User: A proline in a loop, followed directly by an aspartate, marks this site on ESAT-6, a Streptomyces type VII secretion system protein. Here are the target and a 90-residue minibinder.

Target: MTHSDGDHFGNITGNLFSRVQNATGGDVYVGAPTQDPTALELQRLIAELQQLLTQYATVLPDADGLRDDTEQLGAQLQRDRPNPSVVRGLLDSLTAGAGSVTAVLTAVRSLASFVSGLL

Starting binder: VNLDRDFESLQEFFDYAQIEFYLAAQRGDAGRARREILAAVERRFPDNPDVINTFRQQFADPSRAARRFERRLARNPRLRAKYERVRRAQ

The two are predicted to dock like this:
């Protein structure tokens, strides 16, 4: 099943006015930006991988391409309906490009595991 | 391109290897290009198996390599300029 129109999953805050309704004895929650823990963790994993790709650029054959792949992965995952085939292709590309550089490969695998739980 | 020349960086060497592989694959010549690229990598980085293995993985499948290269071209004007210079020289 595809997610709702603005959302990969029923998001209380990112797409719609989901809120704790307590109309008789409580507050009407006005839609405010929320820090979705899933989105924050994804952002953290993306940022960490980008930093490592820069740090290890002298031993990664295609650090530029890997940073671009990482940016594209982040953009894809922020879409209303991420394309699973594109996501998988980008993760495969990152895994292949990380090669044997352990810190980078570990970060790619952590990101891949997290992303697998979202899809 | 002469893959034994001096390159400014590992990234620069990879960029030209990727261009050569892409163009060779379009001519049905990917196997030869892969062998020449890997031989050049082994000459350049004889004591670095991690770099050598990464090149092997990057050039293992011409279709996958082409899709990756096309993604890079779409977002990388400097790479596109390198590609066009090599393509026109052929």
């Amino acid at each position: 099943m595809t997610h709702s129109d603005g959302d990969h999953f029923g998001n209380i805050t990112g797409n719609l006015f989901s809120r704790v309704q307590n109309a008789t004895g409580g507050d009407v929650y006005v839609g405010a930006p929320t820090q979705d823990p899933t989105a924050l963790e994804l952002q953290r994993l993306i940022a960490e991988l980008q930093q490592l790709l820069t740090q290890y650029a002298t031993v990664l054959p295609d650090a530029d391409g890997l940073r671009d792949d990482t940016e594209q992965l982040g953009a894809q995952l922020q879409r209303d309906r991420p394309n699973p085939s594109v996501v998988r292709g980008l993760l495969d590309s990152l895994t292949a490009g990380a090669g044997s550089v352990t810190a980078v490969l570990t970060a790619v695998r952590s990101l891949a595991s997290f992303v697998s739980g979202l899809l | 391109v002469n893959l034994d020349r001096d390159f400014e960086s590992l990234q620069e060497f990879f960029d030209y290897a990727q261009i050569e592989f892409y163009l060779a694959a379009q001519r049905g010549d990917a196997g030869r290009a892969r062998r020449e690229i890997l031989a050049a990598v082994e000459r350049r980085f004889p004591d670095n198996p991690d770099v050598i293995n990464t090149f092997r993985q990057q050039f293992a499948d011409p279709s996958r390599a082409a899709r990756r290269f096309e993604r890079r071209l779409a977002r990388n004007p400097r790479l596109r300029a390198k590609y066009e210079r090599v393509r026109r020289a052929q």

What surrounds that proline?

Advisor: The target's Pro61 lies between hydrophobic Val59 and Leu60 and acidic Asp62. The next helix carries Asp64, Asp68, Asp69 and Glu71, while another stretch supplies Ser93 and Ser100. All structures and outcomes here are computed predictions, with no binding measured experimentally. Each trial edits the best binder so far, called the parent, and is compared with it.

User: The first trial is Arg68Trp, in binder helix 4. The arginine forms salt bridges with the target's Asp62 and Asp69 and a hydrogen bond with Ser93. How does it fare?

Advisor: It is strongly disfavored by the calculation, and no reliable pose emerges. Tryptophan is bulky and uncharged, probably a poor partner for these aspartates.

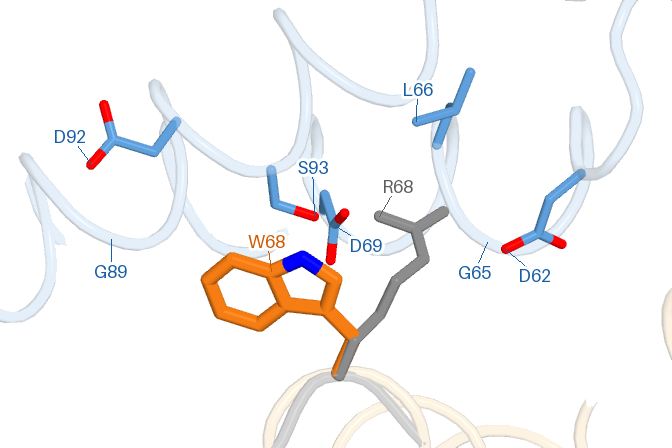
Arg68Trp is overlaid on the parent's pose near the target's Asp62, Asp69 and Ser93, with the old side chain gray, the new one orange and target residues blue. Here and below, any dashes link polar atoms that lie close in one sampled model; the text goes by what most predictions agree on, which may be fewer bonds.

User: What about Gln11His, Val51Leu and Arg75Tyr? Gln11, in helix 1, hydrogen-bonds to the target's Asp62 and the backbone of Ala63 and Asp64. Val51, in helix 3, grazes target Val59 and Pro61. Arg75, in helix 4, pairs with target Asp68 and Glu71.

Advisor: The calculation heavily disfavors the trio and cannot place the binder with confidence. Losing the glutamine's hydrogen bonds or the arginine's charge could explain it, but the effects are inseparable.

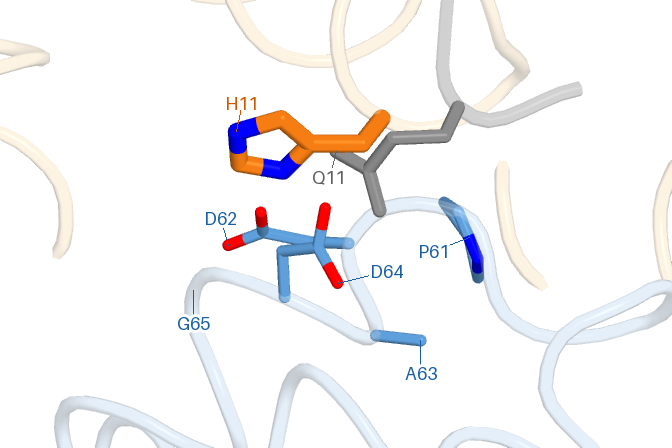
Gln11His is shown beside the target's Asp62, Ala63 and Asp64.

User: And Arg68Leu with Arg71Ile? Like Arg68, the binder's Arg71 bonds to the target's Asp69 and Ser93, and it also rests against Leu90.

Advisor: This pair is sharply disfavored, leaving the docking uncertain. Hydrocarbon side chains could suit the target's Leu90, but presumably cannot replace the salt bridges and hydrogen bonds. The starting design remains the parent.

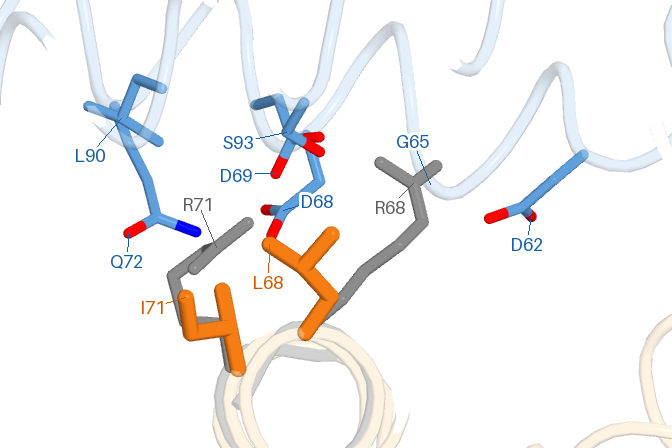
Arg68Leu and Arg71Ile are overlaid on the parent's pose near target Asp62, Asp69, Leu90 and Ser93.

User: Gln11Lys and Arg75Asn change the residue bonded to the target's Asp62 to Asp64 stretch and the one paired with its Asp68 and Glu71. What happens?

Advisor: The result is strongly disfavored, without a dependable pose. Lysine might seem suited to an acidic patch, but it only donates hydrogen bonds, whereas glutamine also accepts them. Asparagine, meanwhile, is short and neutral. Either edit could be responsible.

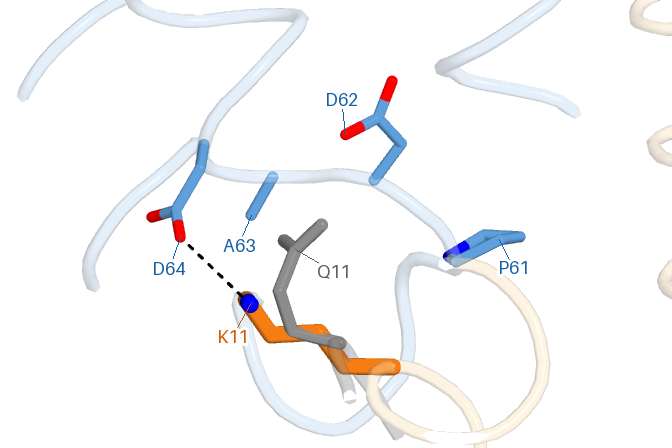
Gln11Lys appears with the target's Pro61, Asp62 and Asp64.

User: How about Leu10Gln, Gln11Tyr and Gln18Tyr, all in helix 1? Leu10 lies against the target's Val59, Leu60 and Pro61, Gln11 bonds just beyond them, and Gln18 brushes target Asp62.

Advisor: The calculation disfavors them by a wide margin and finds no convincing complex. A polar amide facing the hydrophobic loop and a large ring replacing Gln11 are both plausible causes.

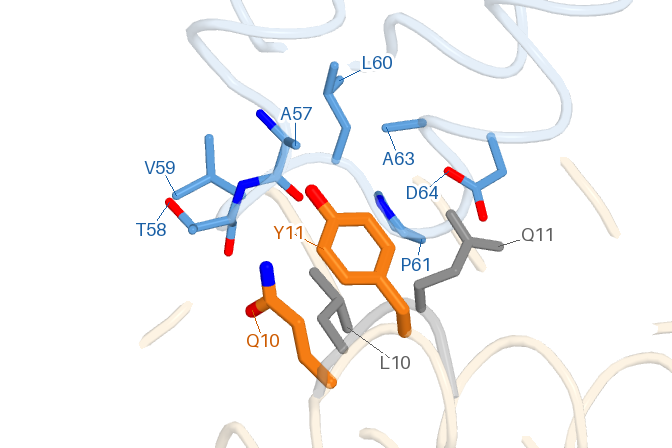
Gln11Tyr and Leu10Gln are overlaid on the parent's pose near target Val59, Leu60, Pro61 and Asp64.

User: Now take Gln11Glu and Thr54Val. Gln11 hydrogen-bonds to the target's Asp62, and Thr54, in helix 3, touches its Pro61.

Advisor: Although both preserve shape, they are heavily disfavored, and the pose is unreliable. Glutamate loses the amide's donor hydrogens and brings negative charge toward aspartates, which likely repel it. Removing the threonine's hydroxyl may contribute.

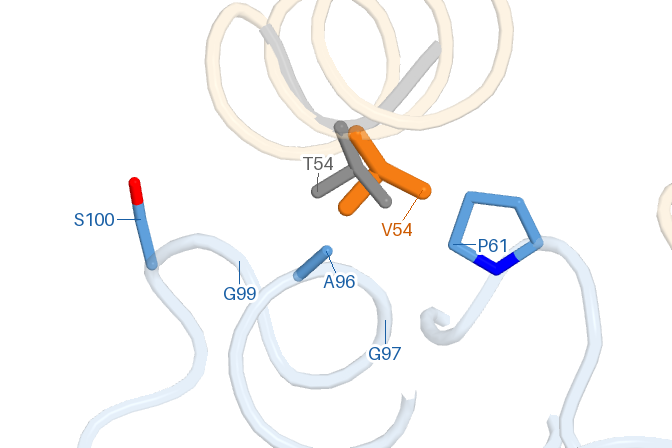
Thr54Val is overlaid on the parent's pose near target Pro61, Gly97 and Ser100.

User: What of Gln18Asp, Arg72Gln and Arg75Gly? Gln18 skims the target's Asp62, Arg72 in helix 4 forms a salt bridge with it, and Arg75 pairs with target Asp68 and Glu71.

Advisor: They are strongly disfavored, with no trustworthy placement. Each edit makes the binder more negative opposite an acidic surface, a likely reason, and glycine may also loosen the helix.

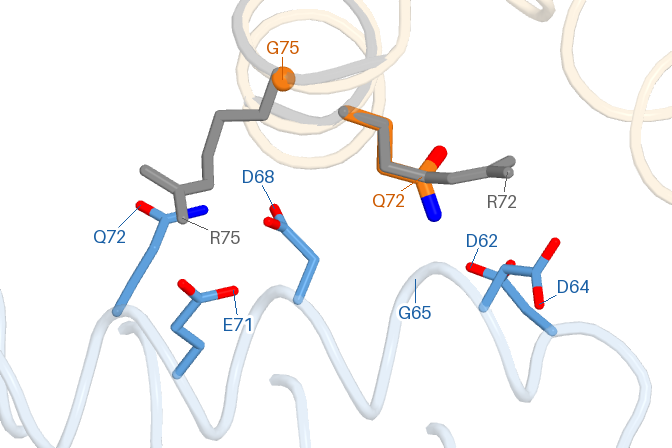
Arg72Gln and Arg75Gly are overlaid on the parent's pose near target Asp62, Asp68 and Glu71.

User: Next come Asp50Glu and Thr54Asn in helix 3. Asp50 only just reaches the target's Ser100, and Thr54 sits against its Pro61.

Advisor: The calculation favors this pair, which becomes the parent. Glu50 rests on the target's Val59. Asn54 keeps the contact with target Pro61 and hydrogen-bonds to the Val59 backbone and to both backbone and side chain of Ser100. Linking two target loops through an amide may help, though neither edit is tested alone.

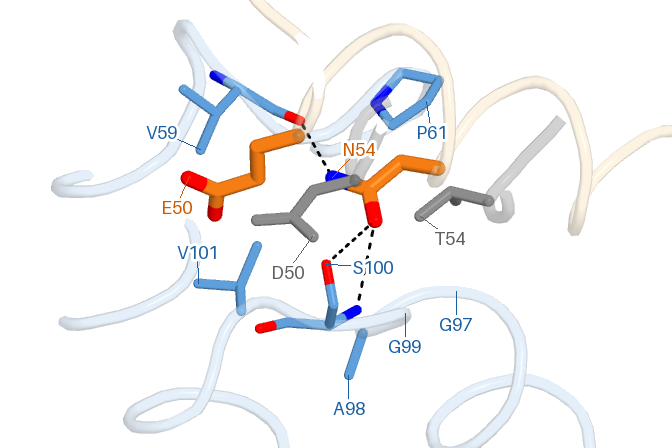
Thr54Asn and Asp50Glu are shown with the target's Val59, Pro61 and Ser100.

User: What does Gln58Met do? This helix 3 glutamine also lies against the target's Pro61.

Advisor: It is strongly favored by the calculation and is carried forward. Methionine touches the same proline, and its flexible, nonpolar chain probably suits the ring better than an amide does. Elsewhere, binder Asn53 gains a hydrogen bond to target Ser100, and binder Arg68 gains one to the backbone of target Ser93.

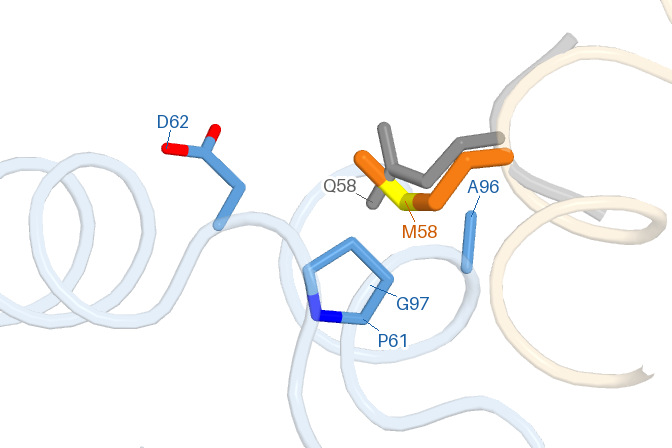
Gln58Met is drawn near the target's Pro61, Ala96 and Gly97.

User: And its neighbor, Gln57Val? The glutamine contacts the target's Gly99.

Advisor: The calculation is essentially indifferent, so the parent stays. Valine only grazes the target's Ala96, and binder Arg75 loses its salt bridge with target Asp68. Neither contact lost here appears essential.

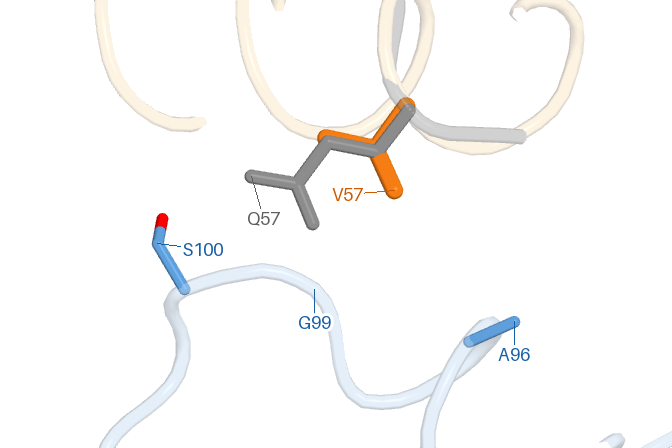
Gln57Val is shown by the target's Ala96, Gly99 and Ser100.

User: Consider Gln11Thr, Glu50Thr and Phe55Met. Gln11 bonds around the target's Asp62, Glu50 touches its Val59, and Phe55, in helix 3, leans on its Pro61.

Advisor: The set is sharply disfavored, and its binding mode is unresolved. Threonine may be too short to reach Gln11's partners, while methionine gives up a flat ring against the proline. No single edit can be blamed.

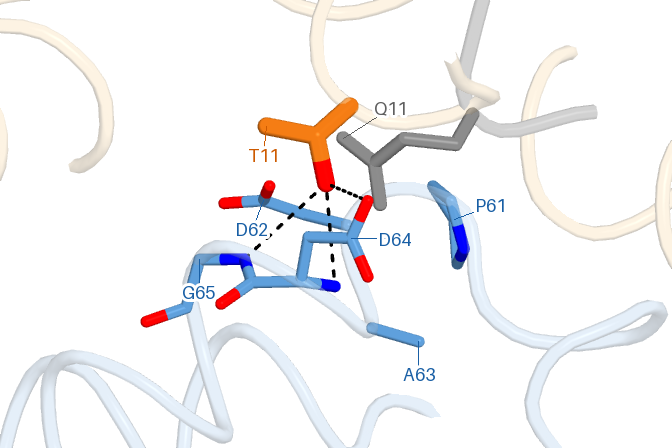
Gln11Thr appears beside the target's Asp62, Ala63 and Asp64.

User: What about Glu50Asp with Met58Thr, shortening the side chains on the target's Val59 and Pro61, respectively?

Advisor: The calculation strongly disfavors them. Asp50 hydrogen-bonds to the target's Ser100, but the binder's Thr58 makes no lasting contact, and Asn54 loses its bond to the target's Val59 backbone. Given the gain from Gln58Met alone, uncovering the proline is the likelier cause.

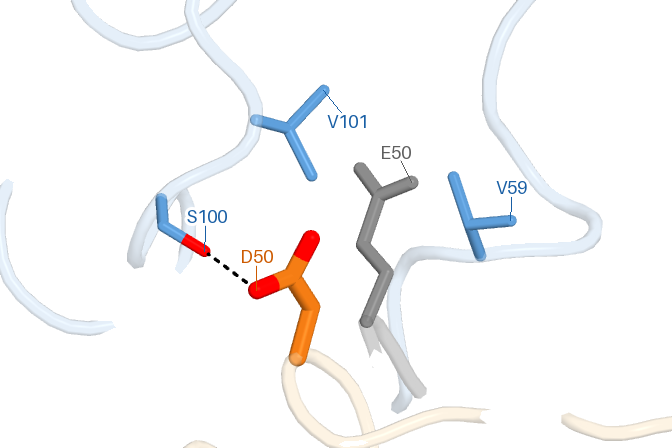
Glu50Asp is shown with the target's Val59, Ser100 and Val101.

User: How do Phe14Leu and Glu50Leu compare? Phe14, in helix 1, covers the target's Pro61 and Asp62, and Glu50 meets its Val59.

Advisor: They are heavily disfavored, yielding no credible pose. Aromatic rings stack well on proline, so losing the phenylalanine may matter, although the leucine at position 50 could share the blame.

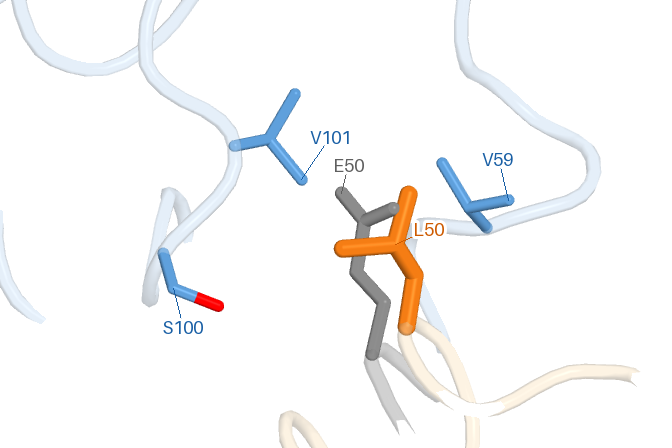
Glu50Leu is drawn near the target's Val59, Ser100 and Val101.

User: Then there are Gln18Met, Gln57Val and Ala66Val. Gln57 touches the target's Gly99, while Gln18 and the helix 4 residue Ala66 have no consistent target contact in this parent.

Advisor: This combination is favored by the calculation and becomes the parent. None of the new side chains touches the target steadily, so their contacts do not explain the gain. Binder Arg68 now lies against target Gly65, Leu66 and Asp69, losing its salt bridge with the last. Since Gln57Val alone changes little, the other edits may act indirectly, perhaps through the binder's own packing.

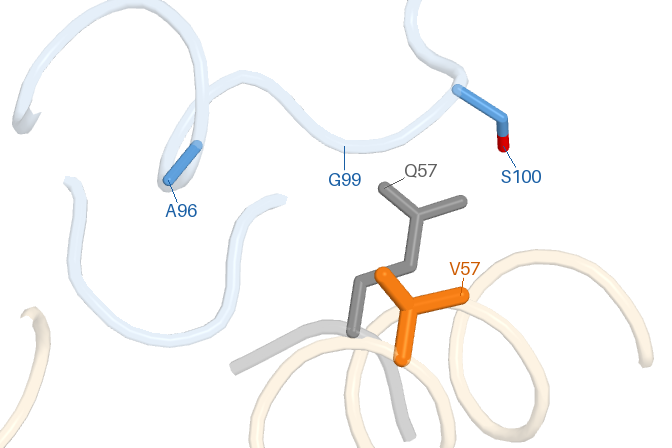
Gln57Val appears with the target's Ala96, Gly99 and Ser100.

User: What happens with Arg75Ala? The arginine now pairs with the target's Glu71 and rests on its Gln72.

Advisor: The edit is disfavored, plainly though not drastically. Alanine scarcely reaches the target's Gln72, and binder Arg68 loses its packing against target Gly65, Leu66 and Asp69. A long, positive side chain probably helps steady helix 4 here.

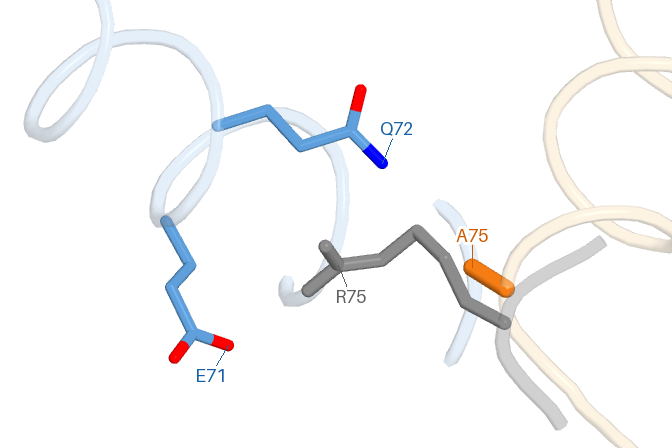
Arg75Ala is shown beside the target's Glu71 and Gln72.

User: And Arg75Lys, replacing the same contacts with target Glu71 and Gln72?

Advisor: It is neither favored nor disfavored to any clear degree, and the parent keeps arginine. Lysine just brushes the target's Gln72 and shows no salt bridge. Together with the alanine result, this suggests that charge or length matters more than the specific pairing.

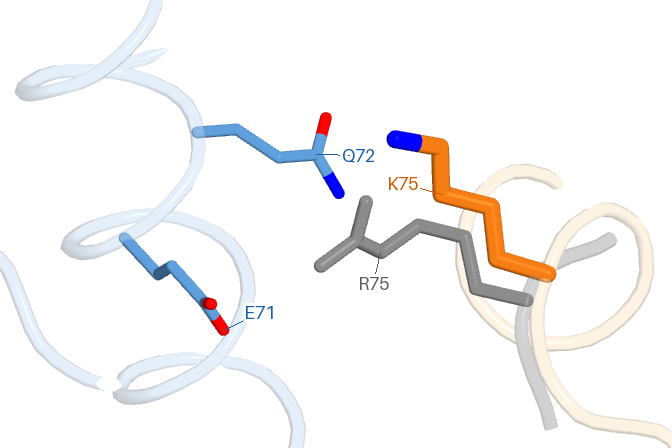
Arg75Lys is shown beside the target's Glu71 and Gln72.

User: How about Leu10Val, Phe14Val and Arg75Val? Leu10 lines the target's loop from Thr58 to Pro61, Phe14 covers its Pro61 and Asp62, and Arg75 pairs with its Glu71.

Advisor: The calculation strongly disfavors these valines and settles on no firm pose. Short, branched side chains likely leave gaps along the loop and suit helices less well, and a positive charge disappears too.

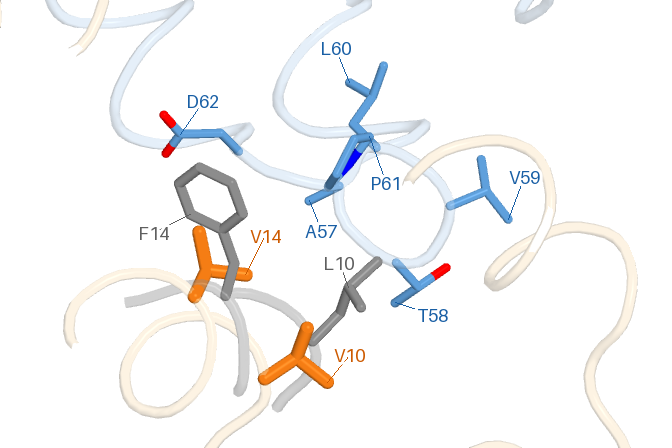
Leu10Val and Phe14Val are overlaid on the parent's pose near target Val59, Leu60, Pro61 and Asp62.

User: What about Glu50Lys, Val51Pro and Arg72Tyr? Glu50 and Val51 both touch the target's Val59, while Arg72 pairs with its Asp62 and lies against its Gly65.

Advisor: They are disfavored by a large margin. Lys50 still touches target Val59, and Tyr72 hydrogen-bonds to target Asp69 and the Gly65 backbone, but Pro51 has no stable contact. The new bonds may not make up for the lost salt bridge, or proline may distort helix 3.

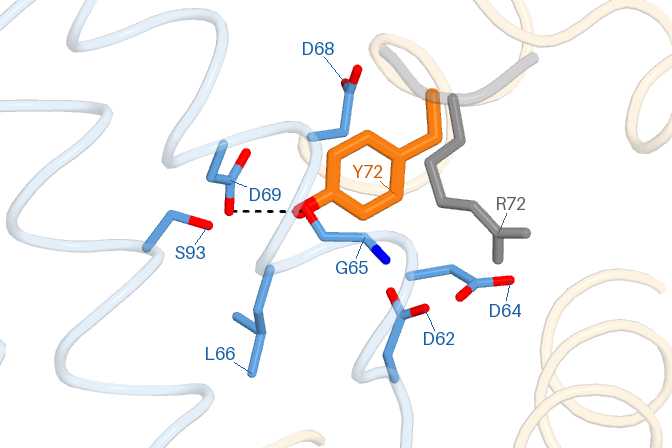
Arg72Tyr is drawn among the target's Asp62, Gly65 and Asp69.

User: Which design comes out best overall?

Advisor: The one carrying Gln18Met, Asp50Glu, Thr54Asn, Gln57Val, Gln58Met and Ala66Val. It is strongly favored over the start, and its predicted interface is confident.

Final binder: VNLDRDFESLQEFFDYAMIEFYLAAQRGDAGRARREILAAVERRFPDNPEVINNFRVMFADPSRAVRRFERRLARNPRLRAKYERVRRAQ

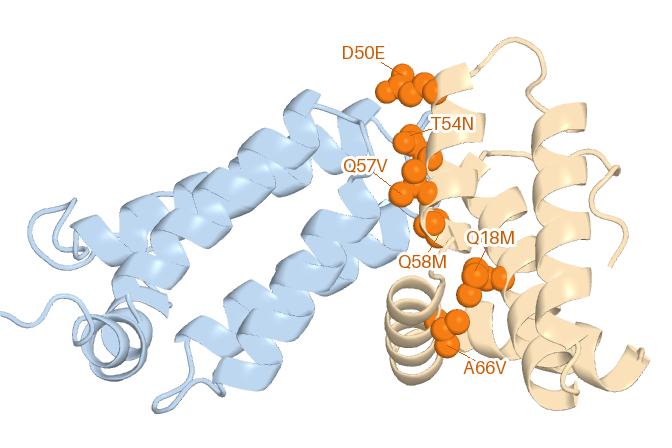
The whole final complex has the target in pale blue, the binder in pale orange and side chains differing from the start as orange spheres.

User: So what does this target want from a binder?

Advisor: The predictions favor nonpolar cover for the target's loop around Pro61, supplied by binder Leu10, Phe14, Phe55 and Met58, with the clearest evidence for methionine. Beside these, they favor amides: binder Gln11 bonding around target Asp62, and Asn54, introduced with Glu50, linking target Val59 and Ser100.

Opposite the acidic residues, they favor positive side chains. Binder Arg68 and Arg72 pair with target Asp62, Arg71 with target Asp69, and Arg64 with target Asp92. Binder position 75 accepts arginine or lysine, and position 57 glutamine or valine.

The predictions argue against stripping positive charge from helix 4, shrinking the side chains around the proline, or replacing Gln11. The last two warnings rest on combined edits, so they are less certain for any single position.